The surface that the binder covers is a mixed one. Helices supply greasy side chains together with histidines and a tyrosine, and neighbouring strands add exposed backbone and further nonpolar side chains. It belongs to the DNA/RNA-binding protein Alba-like domain-containing protein from the alga *Auxenochlorella protothecoides*. Binding, as the word is used here, is something computed: structures and outcomes alike are predictions, not measurements.

The target sequence is: MTYLSTAKRHLQQHGSVHITALGTALSSLVTLSEVLKNSKLVDEVKLTTCLEHFKDEFSDRQKPKMDIMLTKSAAFDKIMAEEAKKQNDHAGVHGVQVHFPSE

The binder is a nanobody, numbered sequentially along the chain shown. The starting design is: QVQLVESGGGLVQAGGSLRLSCAASGRISSDYLMGWFRQAPGKERESVAAINWDGSWTHYADSVKGRFTISRDNSKNTVYLQMNSLKPEDTAVYYCAAWSAITIGNPIPTDYWGQGTQVTVSS

Folding the sequences together gives this model.
């Protein structure tokens, strides 16, 4: 299951989606949120950035962290219904996929 | 493994108030959001309010803004919904739920749902 499909499920089931990323995963969070916004599926509620502190016996370092909360747009249900209809009408033709590095 | 138990529902006249409680059995990670949903007869379940672990973020449906307040007491593992200025349109079964943020790189944990509590607002 892609993060895009998971985010859509959270929006459908909960009315919102909260997404978090650390370090090198920040680029994937930005891409996911922008795909959802450009598809008109969401409104942004809040975006927060900070540096998360990691300390052990040998190092004291920080990683960037980003949190975003998105909520269903007024058009969410209509757009999702249109996506489902396009899949039925074009059997064997796949929609656009957003590929994220997994792990 | 976590069970959510709602209480505080009932019958109330329009303009009145109710306070719903949702007690969780077991520990819910600080990554989880908690919130309230409702389903009126013949309608789809809709989001009412949500709150994050430390209460720094809250969200409300437009239909309840200014009338309902979500809060939590982590020492009691409990989330509350204070419902003021109730209208007949607020009549529904109210469900408590807990769900995790999506952390990129991690698997998605299981969602939890309560069994629901009836709220009936008479005119």
């Amino acid at each position: 299951m892609t993060y895009l499909s998971t985010a859509k499920r959270h929006l459908q089931q909960h009315g919102s989606v909260h997404i978090t990323a650390l370090g090198t995963a920040l680029s994937s969070l930005v891409t996911l949120s922008e795909v959802l916004k450009n598809s008109k599926l969401v409104d942004e509620v809040k975006l927060t950035t900070c540096l998360e502190h990691f300390k052990d016996e040998f190092s004291d370092r920080q990683k960037p962290k980003m949190d975003i909360m998105l909520t269903k747009s007024a058009a969410f249900d209509k757009i999702m219904a249109e996506e489902a209809k396009k899949q039925n009408d074009h059997a064997g033709v796949h929609g656009v996929q957003v590929h994220f590095p997994s792990e | 493994q976590v069970q959510l138990v709602e209480s505080g529902g009932g019958l109330v006249q329009a303009g009145g108030s109710l306070r719903l409680s949702c007690a969780a059995s077991g520990r819910i990670s600080s990554d989880y959001l908690m919130g309230w949903f409702r389903q009126a007869p013949g309608k789809e379940r809709e989001s009412v309010a949500a709150i994050n672990w430390d209460g720094s973020w809250t969200h409300y449906a437009d239909s309840v803004k200014g009338r309902f307040t979500i809060s939590r007491d982590n020492s009691k593992n409990t989330v509350y919904l204070q419902m003021n200025s109730l209208k007949p349109e607020d009549t529904a079964v109210y469900y408590c739920a807990a769900w995790s943020a999506i952390t990129i790189g991690n698997p998605i944990p299981t969602d939890y749902w309560g069994q629901g509590t009836q709220v009936t607002v008479s005119s």

In the modelled complex, the long CDR3 loop of the binder does most of the work. Its I102 and I104 reach into a nonpolar patch that includes target Y3, A7, V17, I19, A21 and L29, and their backbones pair with target H18 and T20. CDR1 contributes L33, which lies against target H18 and M69, and CDR2 contributes W57. The starting design serves as the first current lead.

### W57T and D111L

The first variant carries two mutations. In the current lead, W57 in CDR2 lies against target K46 and M69, and D111 in CDR3 hydrogen-bonds to target H14. Together, the mutations are predicted to weaken binding greatly, so the lead stands. The model offers no trustworthy placement for either new residue. Threonine has far less nonpolar surface than tryptophan, and leucine cannot replace aspartate's hydrogen bond; either loss may matter, and the pair does not separate them.

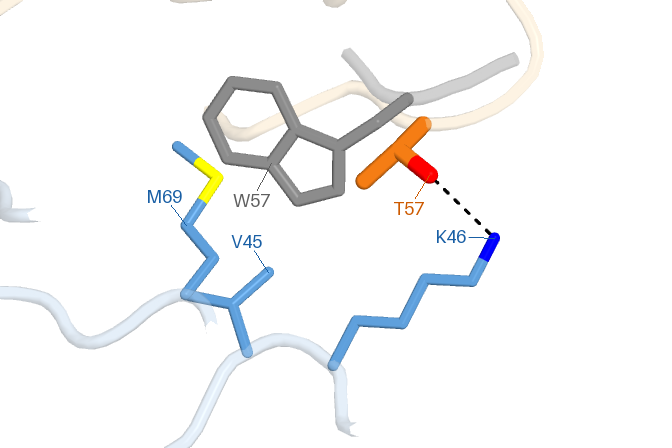
Close-up of W57T, with the old side chain in gray, the new one in orange and target residues V45, K46 and M69 in blue. The close-ups each come from a single predicted structure, whose polar contacts are dashed; the discussion ignores those that don't recur across predictions.

### A101Q and I104G

Both mutations fall in CDR3. A101 rests on target H18, while I104 is buried among target Y3, I19, A21, A25, S28 and L29, its backbone bonded to T20. The variant is predicted to impair binding severely, and the lead is kept. Neither new residue can be placed with confidence. Glycine has no side chain to fill I104's nonpolar surroundings, which probably contributes, though A101Q may share the blame.

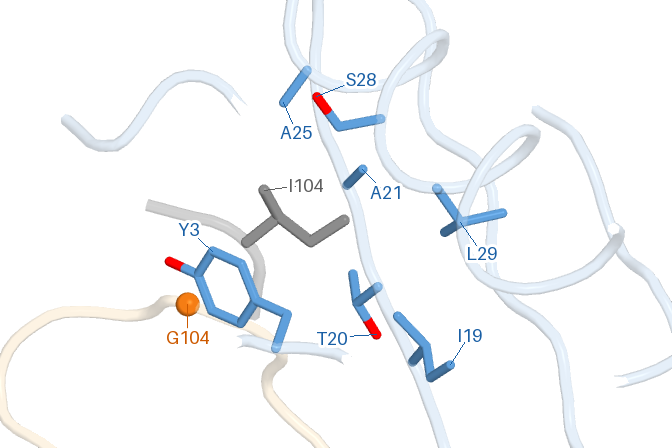
Close-up of I104G, laid onto the earlier design's pose, with target residues Y3, I19, T20, A21, A25, S28 and L29.

### I102A

I102, also in CDR3, touches target Y3, T6, A7, H10, V17 and I19, and its backbone pairs with H18 and T20. Alanine keeps the nonpolar character but removes most of the side chain. This single mutation is predicted to weaken binding by a large margin; the lead does not change. No reliable pose is available to show what A102 touches. The likely reason is size, since alanine is too small to cover the same neighbours.

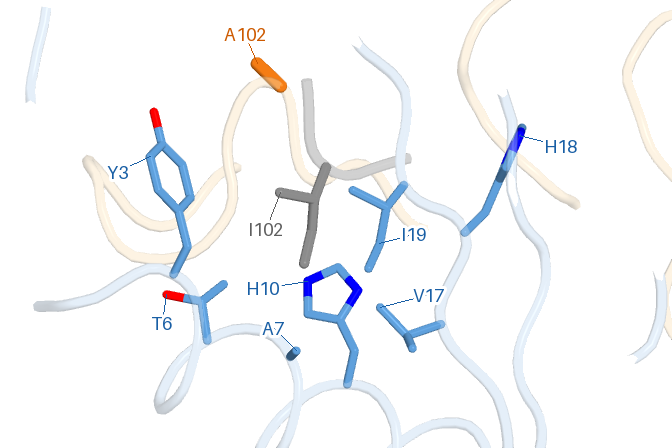
Close-up of I102A, laid onto the earlier design's pose, with target residues Y3, T6, A7, H10, V17, H18 and I19.

### I108V

Near the end of CDR3, I108 lies against target T6. Valine is a similar nonpolar residue, one carbon smaller. The mutation is predicted to strengthen binding, and the variant becomes the current lead. V108 keeps the contact with T6, while L33 loses M69 and I104 loses S28. These contacts do not explain the gain; a slightly better fit of the smaller side chain is possible.

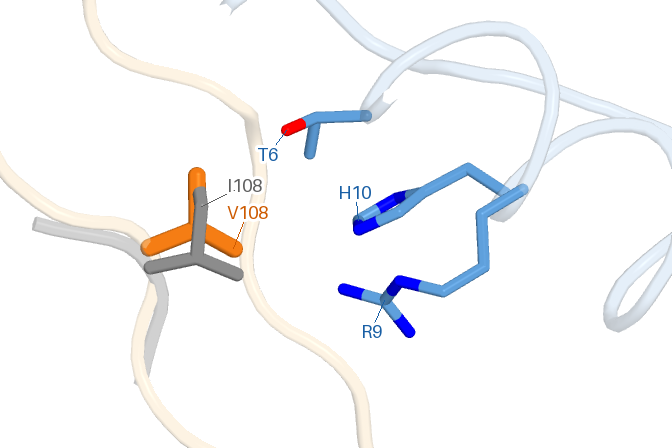
Close-up of I108V, with target residues T6, R9 and H10.

### G105D

G105 in CDR3 has no side chain and meets the target through a backbone hydrogen bond to Y3. Aspartate adds a negatively charged side chain here. The variant is predicted to impair binding greatly, and I108V remains the lead. D105 retains the backbone bond, and T103 gains a hydrogen bond to target T20, but N106 loses its own backbone bond to Y3. So small a change in contacts hardly accounts for so large a drop; the added charge and bulk may be poorly tolerated.

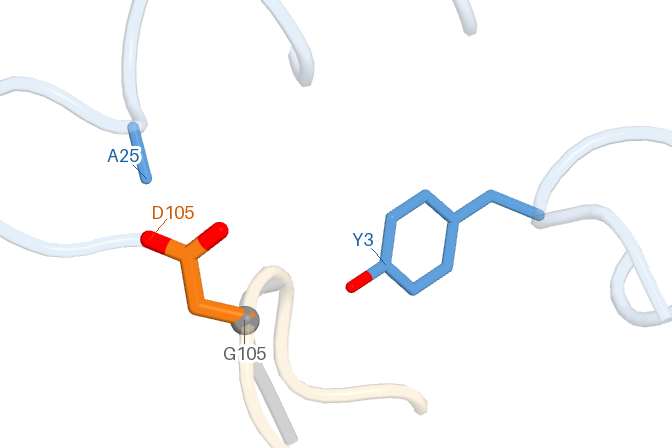
Close-up of G105D, with target residues Y3 and A25.

### T103E and G105Q

This variant changes G105 again, now to glutamine, alongside T103E. In the current lead, T103 only grazes target Y3 and T20, and G105 holds its backbone bond to Y3. The pair is predicted to weaken binding greatly and is not carried forward. Neither new residue has a dependable position. Both mutations put larger, polar side chains close to Y3, a plausible source of trouble, but their effects cannot be told apart.

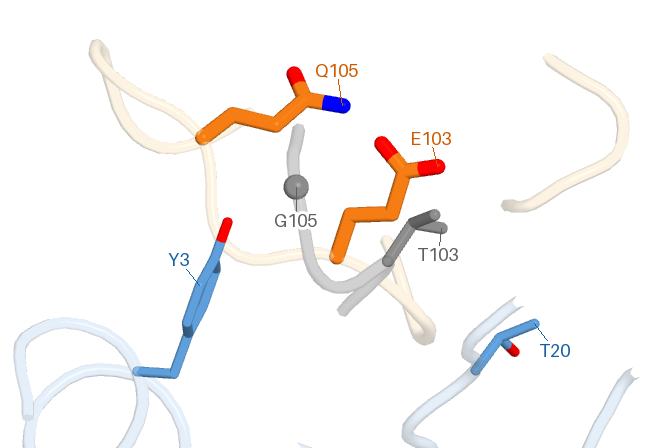
Close-up of T103E and G105Q, laid onto the earlier design's pose, with target residues Y3 and T20.

### L33Y and S100P

One mutation is in CDR1 and the other in CDR3. L33 lies against target H18, and S100 makes slight contact with H10. Binding is predicted to be impaired severely, so the lead persists. The model places neither Y33 nor P100 confidently. Tyrosine is bulkier and more polar than leucine, and proline stiffens the backbone; the result alone cannot say which change is at fault.

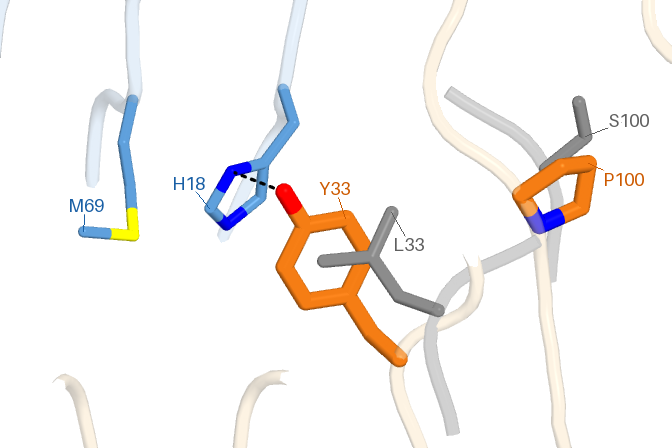
Close-up of L33Y and S100P, with target residues H18 and M69.

### L33Y

Here the CDR1 mutation stands alone, again replacing the leucine that sits on target H18. It is predicted to weaken binding, plainly though less drastically than the previous pair, and the lead is retained. Y33 still covers H18, gains a hydrogen bond to it and also touches M69. The listed contacts therefore look richer, and they do not explain the loss. Tyrosine's extra size and polarity may carry a cost that they do not show.

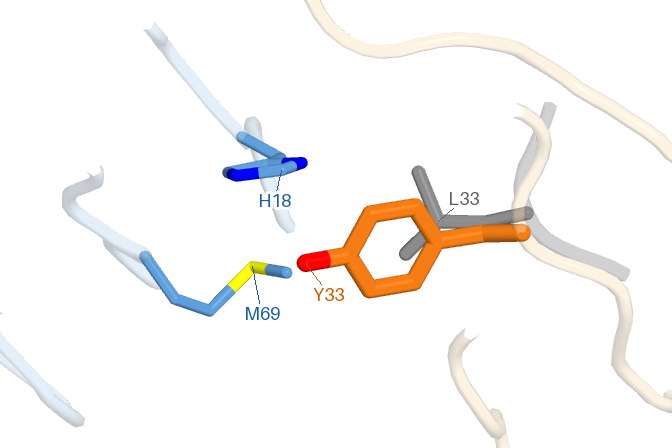
Close-up of L33Y, with target residues H18 and M69.

### D31N and S100P

S100P returns, this time with D31N in CDR1. D31 has no lasting contact with the target, and S100 touches H10 only slightly. The combination is predicted to improve binding and becomes the current lead. N31 now brushes H18, P100 still has only a light touch on H10, L33 regains M69 and W57 reaches S16. Asparagine removes a negative charge and proline adds rigidity; either could help, and the credit stays shared.

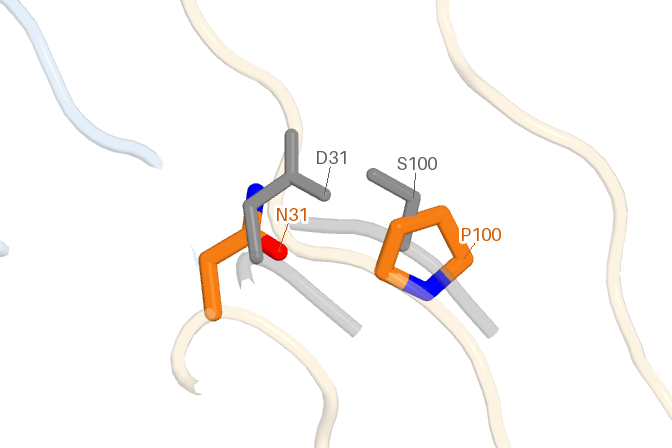
Close-up of S100P and D31N, with no target residue close enough to be drawn.

### T103I

In the current lead, T103 hydrogen-bonds to target T20. Isoleucine gives up that bond for a larger, nonpolar side chain. The mutation is predicted to strengthen binding, and it is carried forward. I103 itself only skims Y3 and T20. Elsewhere, W99 gains contact with H10 and a side-chain hydrogen bond to the backbone of S16, and P100 now rests on H10; S47 loses its bond to the backbone of H14, and I102 loses H10. The benefit may therefore be indirect, through the new W99 contacts.

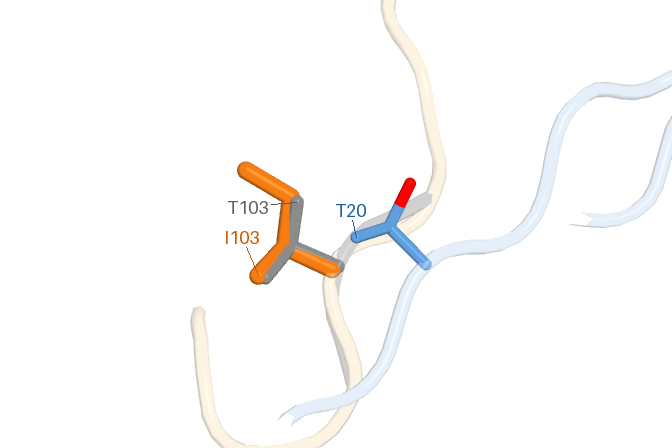
Close-up of T103I, with target residue T20.

### L33Y in the new lead

The same CDR1 mutation is now made in the updated lead, where L33 touches both H18 and M69. It is predicted to impair binding greatly, leaving the lead in place. Y33 keeps H18 but not M69, H59 loses T71, and W99 loses both H10 and its bond to S16. As before, tyrosine seems too large or too polar to stand in for leucine here.

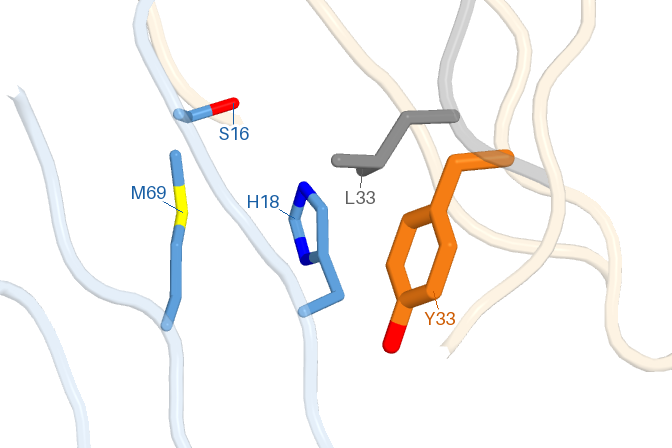
Close-up of L33Y, with target residues S16, H18 and M69.

### W99I

W99 in CDR3 lies against target H10 and H14, and its side chain hydrogen-bonds to the backbone of S16. Isoleucine is nonpolar but smaller, and not aromatic. Binding is predicted to weaken by a wide margin, and the lead is unchanged. I99 keeps only H14. I102 gains H10 and I104 gains S28, but L33 loses H18, P100 loses H10, and D111 loses its salt bridge with R9. Isoleucine can offer neither the aromatic surface nor the hydrogen bond, which likely explains much of the loss.

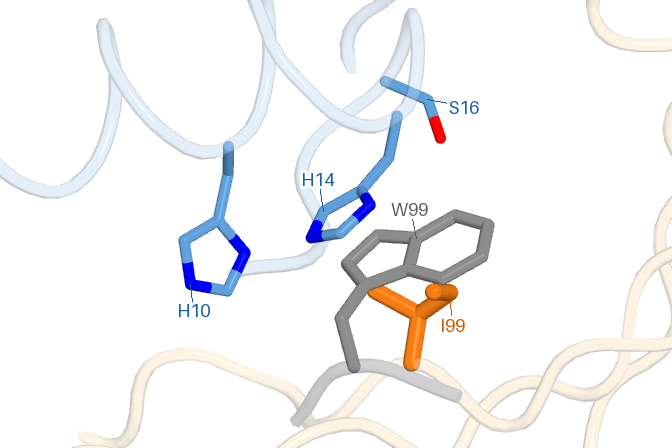
Close-up of W99I, with target residues H10, H14 and S16.

### I102R and N106S

I102 is nestled against target Y3, T6, A7, V17 and I19, with backbone bonds to H18 and T20; N106 makes a backbone bond to Y3. The two mutations together are predicted to impair binding severely and are set aside. No dependable pose emerges for either residue. A positive charge is a poor match for I102's largely nonpolar surroundings, though the part played by N106S is unknown.

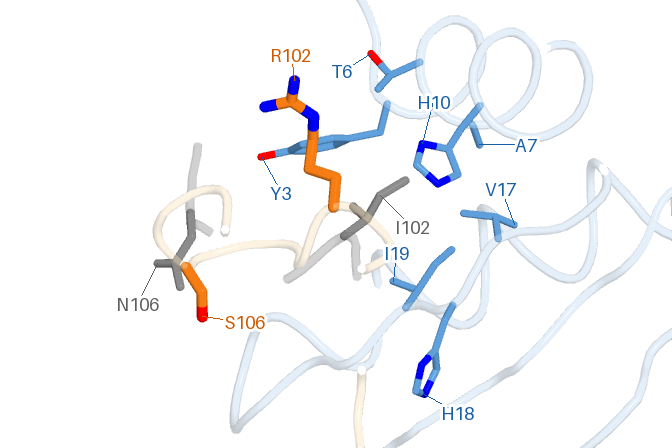
Close-up of I102R and N106S, with target residues Y3, T6, A7, H10, V17, H18 and I19.

### W99I and V108P

W99I is now joined by V108P. In the lead, W99 holds H10, H14 and the backbone of S16, while V108 touches Y3 and T6. The variant is predicted to weaken binding greatly, and the lead survives. The whole pose shifts: I99 keeps H14, P108 has no lasting contact, and L33, P100 and N106 lose H18, H10 and Y3 respectively. Losing tryptophan's aromatic surface is again a likely factor, but what V108P adds is unclear.

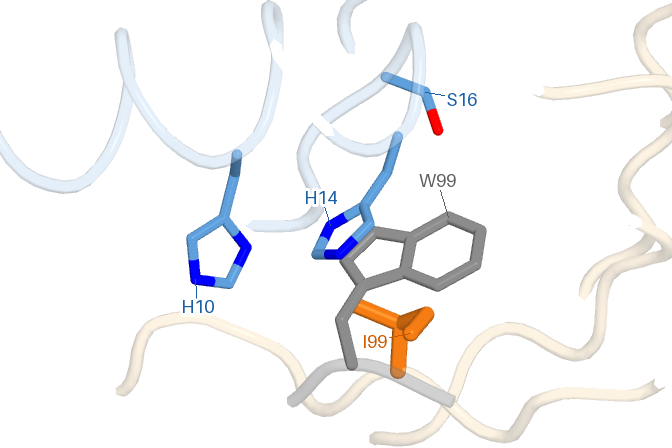
Close-up of W99I, with target residues H10, H14 and S16.

### L33Y and W99I

Two mutations already seen singly are combined. L33 covers H18 and M69; W99 covers H10 and H14 and bonds to the backbone of S16. The pair is predicted to impair binding, though less than either mutation alone in this lead, and it is not adopted. Y33 keeps both neighbours and gains a hydrogen bond to S16, while I99 retains H14. I102 gains H10 and I104 gains S28, whereas P100, N106 and V108 lose H10, Y3 and T6. Y33's new bond to S16 may partly offset the one lost with W99.

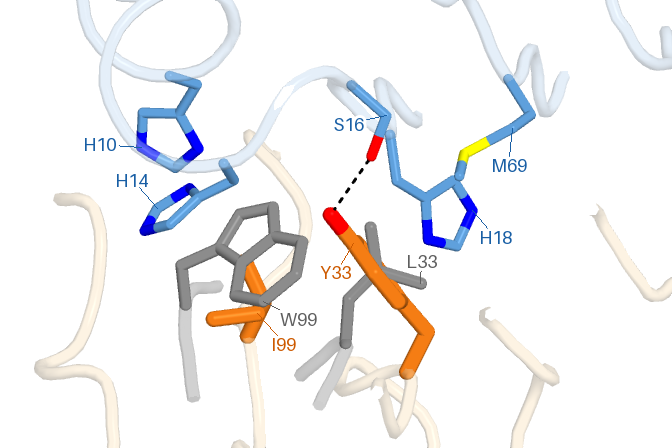
Close-up of L33Y and W99I, with target residues H10, H14, S16, H18 and M69.

### I102S

I102 is tested once more, from the same contacts with Y3, T6, A7, V17 and I19. Serine is both small and polar. The variant is predicted to weaken binding greatly, and the lead holds. S102 has no trustworthy placement. Serine probably fails to supply the nonpolar bulk these neighbours favor.

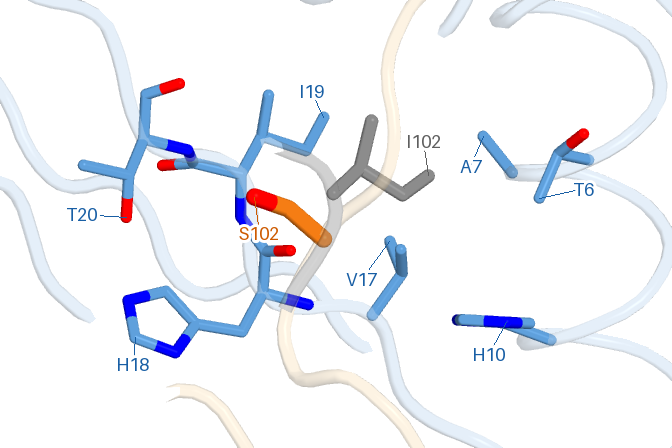
Close-up of I102S, laid onto the earlier design's pose, with target residues T6, A7, H10, V17, H18, I19 and T20.

### W99R

Arginine replaces the tryptophan that rests on H10 and H14 and bonds to the backbone of S16. It is long and able to hydrogen-bond, but charged and not aromatic. Binding is predicted to be impaired by a large margin, so the lead is kept. The model gives no reliable position for R99. As with isoleucine, the loss of aromatic surface is a likely reason.

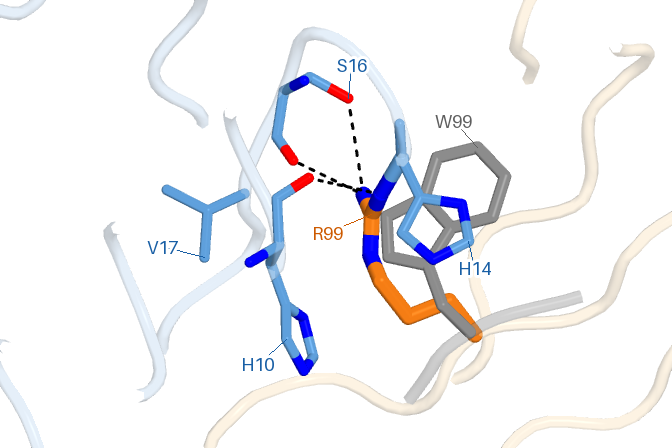
Close-up of W99R, with target residues H10, H14, S16 and V17.

### The resulting design

The best design overall is the lead formed at T103I, which combines I108V, D31N, S100P and T103I. Relative to the start, it is predicted to strengthen binding greatly. Its sequence is: QVQLVESGGGLVQAGGSLRLSCAASGRISSNYLMGWFRQAPGKERESVAAINWDGSWTHYADSVKGRFTISRDNSKNTVYLQMNSLKPEDTAVYYCAAWPAIIIGNPVPTDYWGQGTQVTVSS

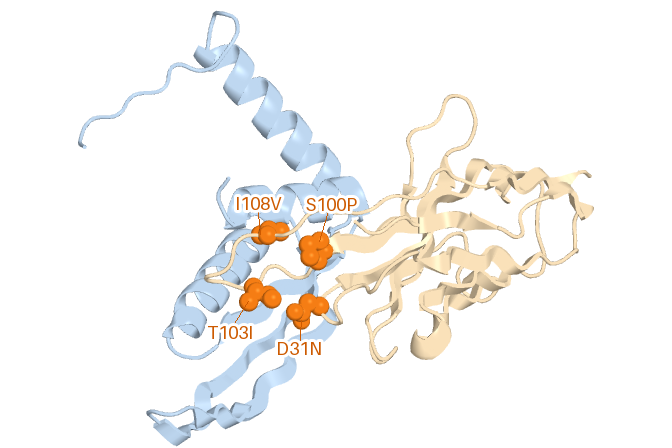
The whole final complex, with the target in pale blue, the binder in pale orange and the side chains that differ from the start as orange spheres.

### What this target wants from a binder

The predictions favor a nonpolar CDR3 core. Position 102 wants a large, greasy side chain against target Y3, T6, A7, V17 and I19: alanine and serine each fail alone, and arginine fails in a pair. Position 104 probably wants the same, though glycine was tried there only alongside A101Q. Position 99 favors tryptophan, which covers H10 and H14 and bonds to the backbone of S16; neither isoleucine nor arginine replaces it.

At position 33, leucine is preferred to tyrosine over H18 and M69, even when tyrosine gains a hydrogen bond. Position 105 is best left as glycine: aspartate is costly alone, and glutamine fares badly beside T103E. Isoleucine suits position 103 and valine suits 108, although their direct contacts explain little of the benefit. N31 and P100 help as a pair, with their separate shares unknown. Keeping W57 and D111 looks prudent, but they were changed only together. Above all, the predictions advise against shrinking or charging the side chains that fill the nonpolar patch, and against judging a mutation by its count of hydrogen bonds alone.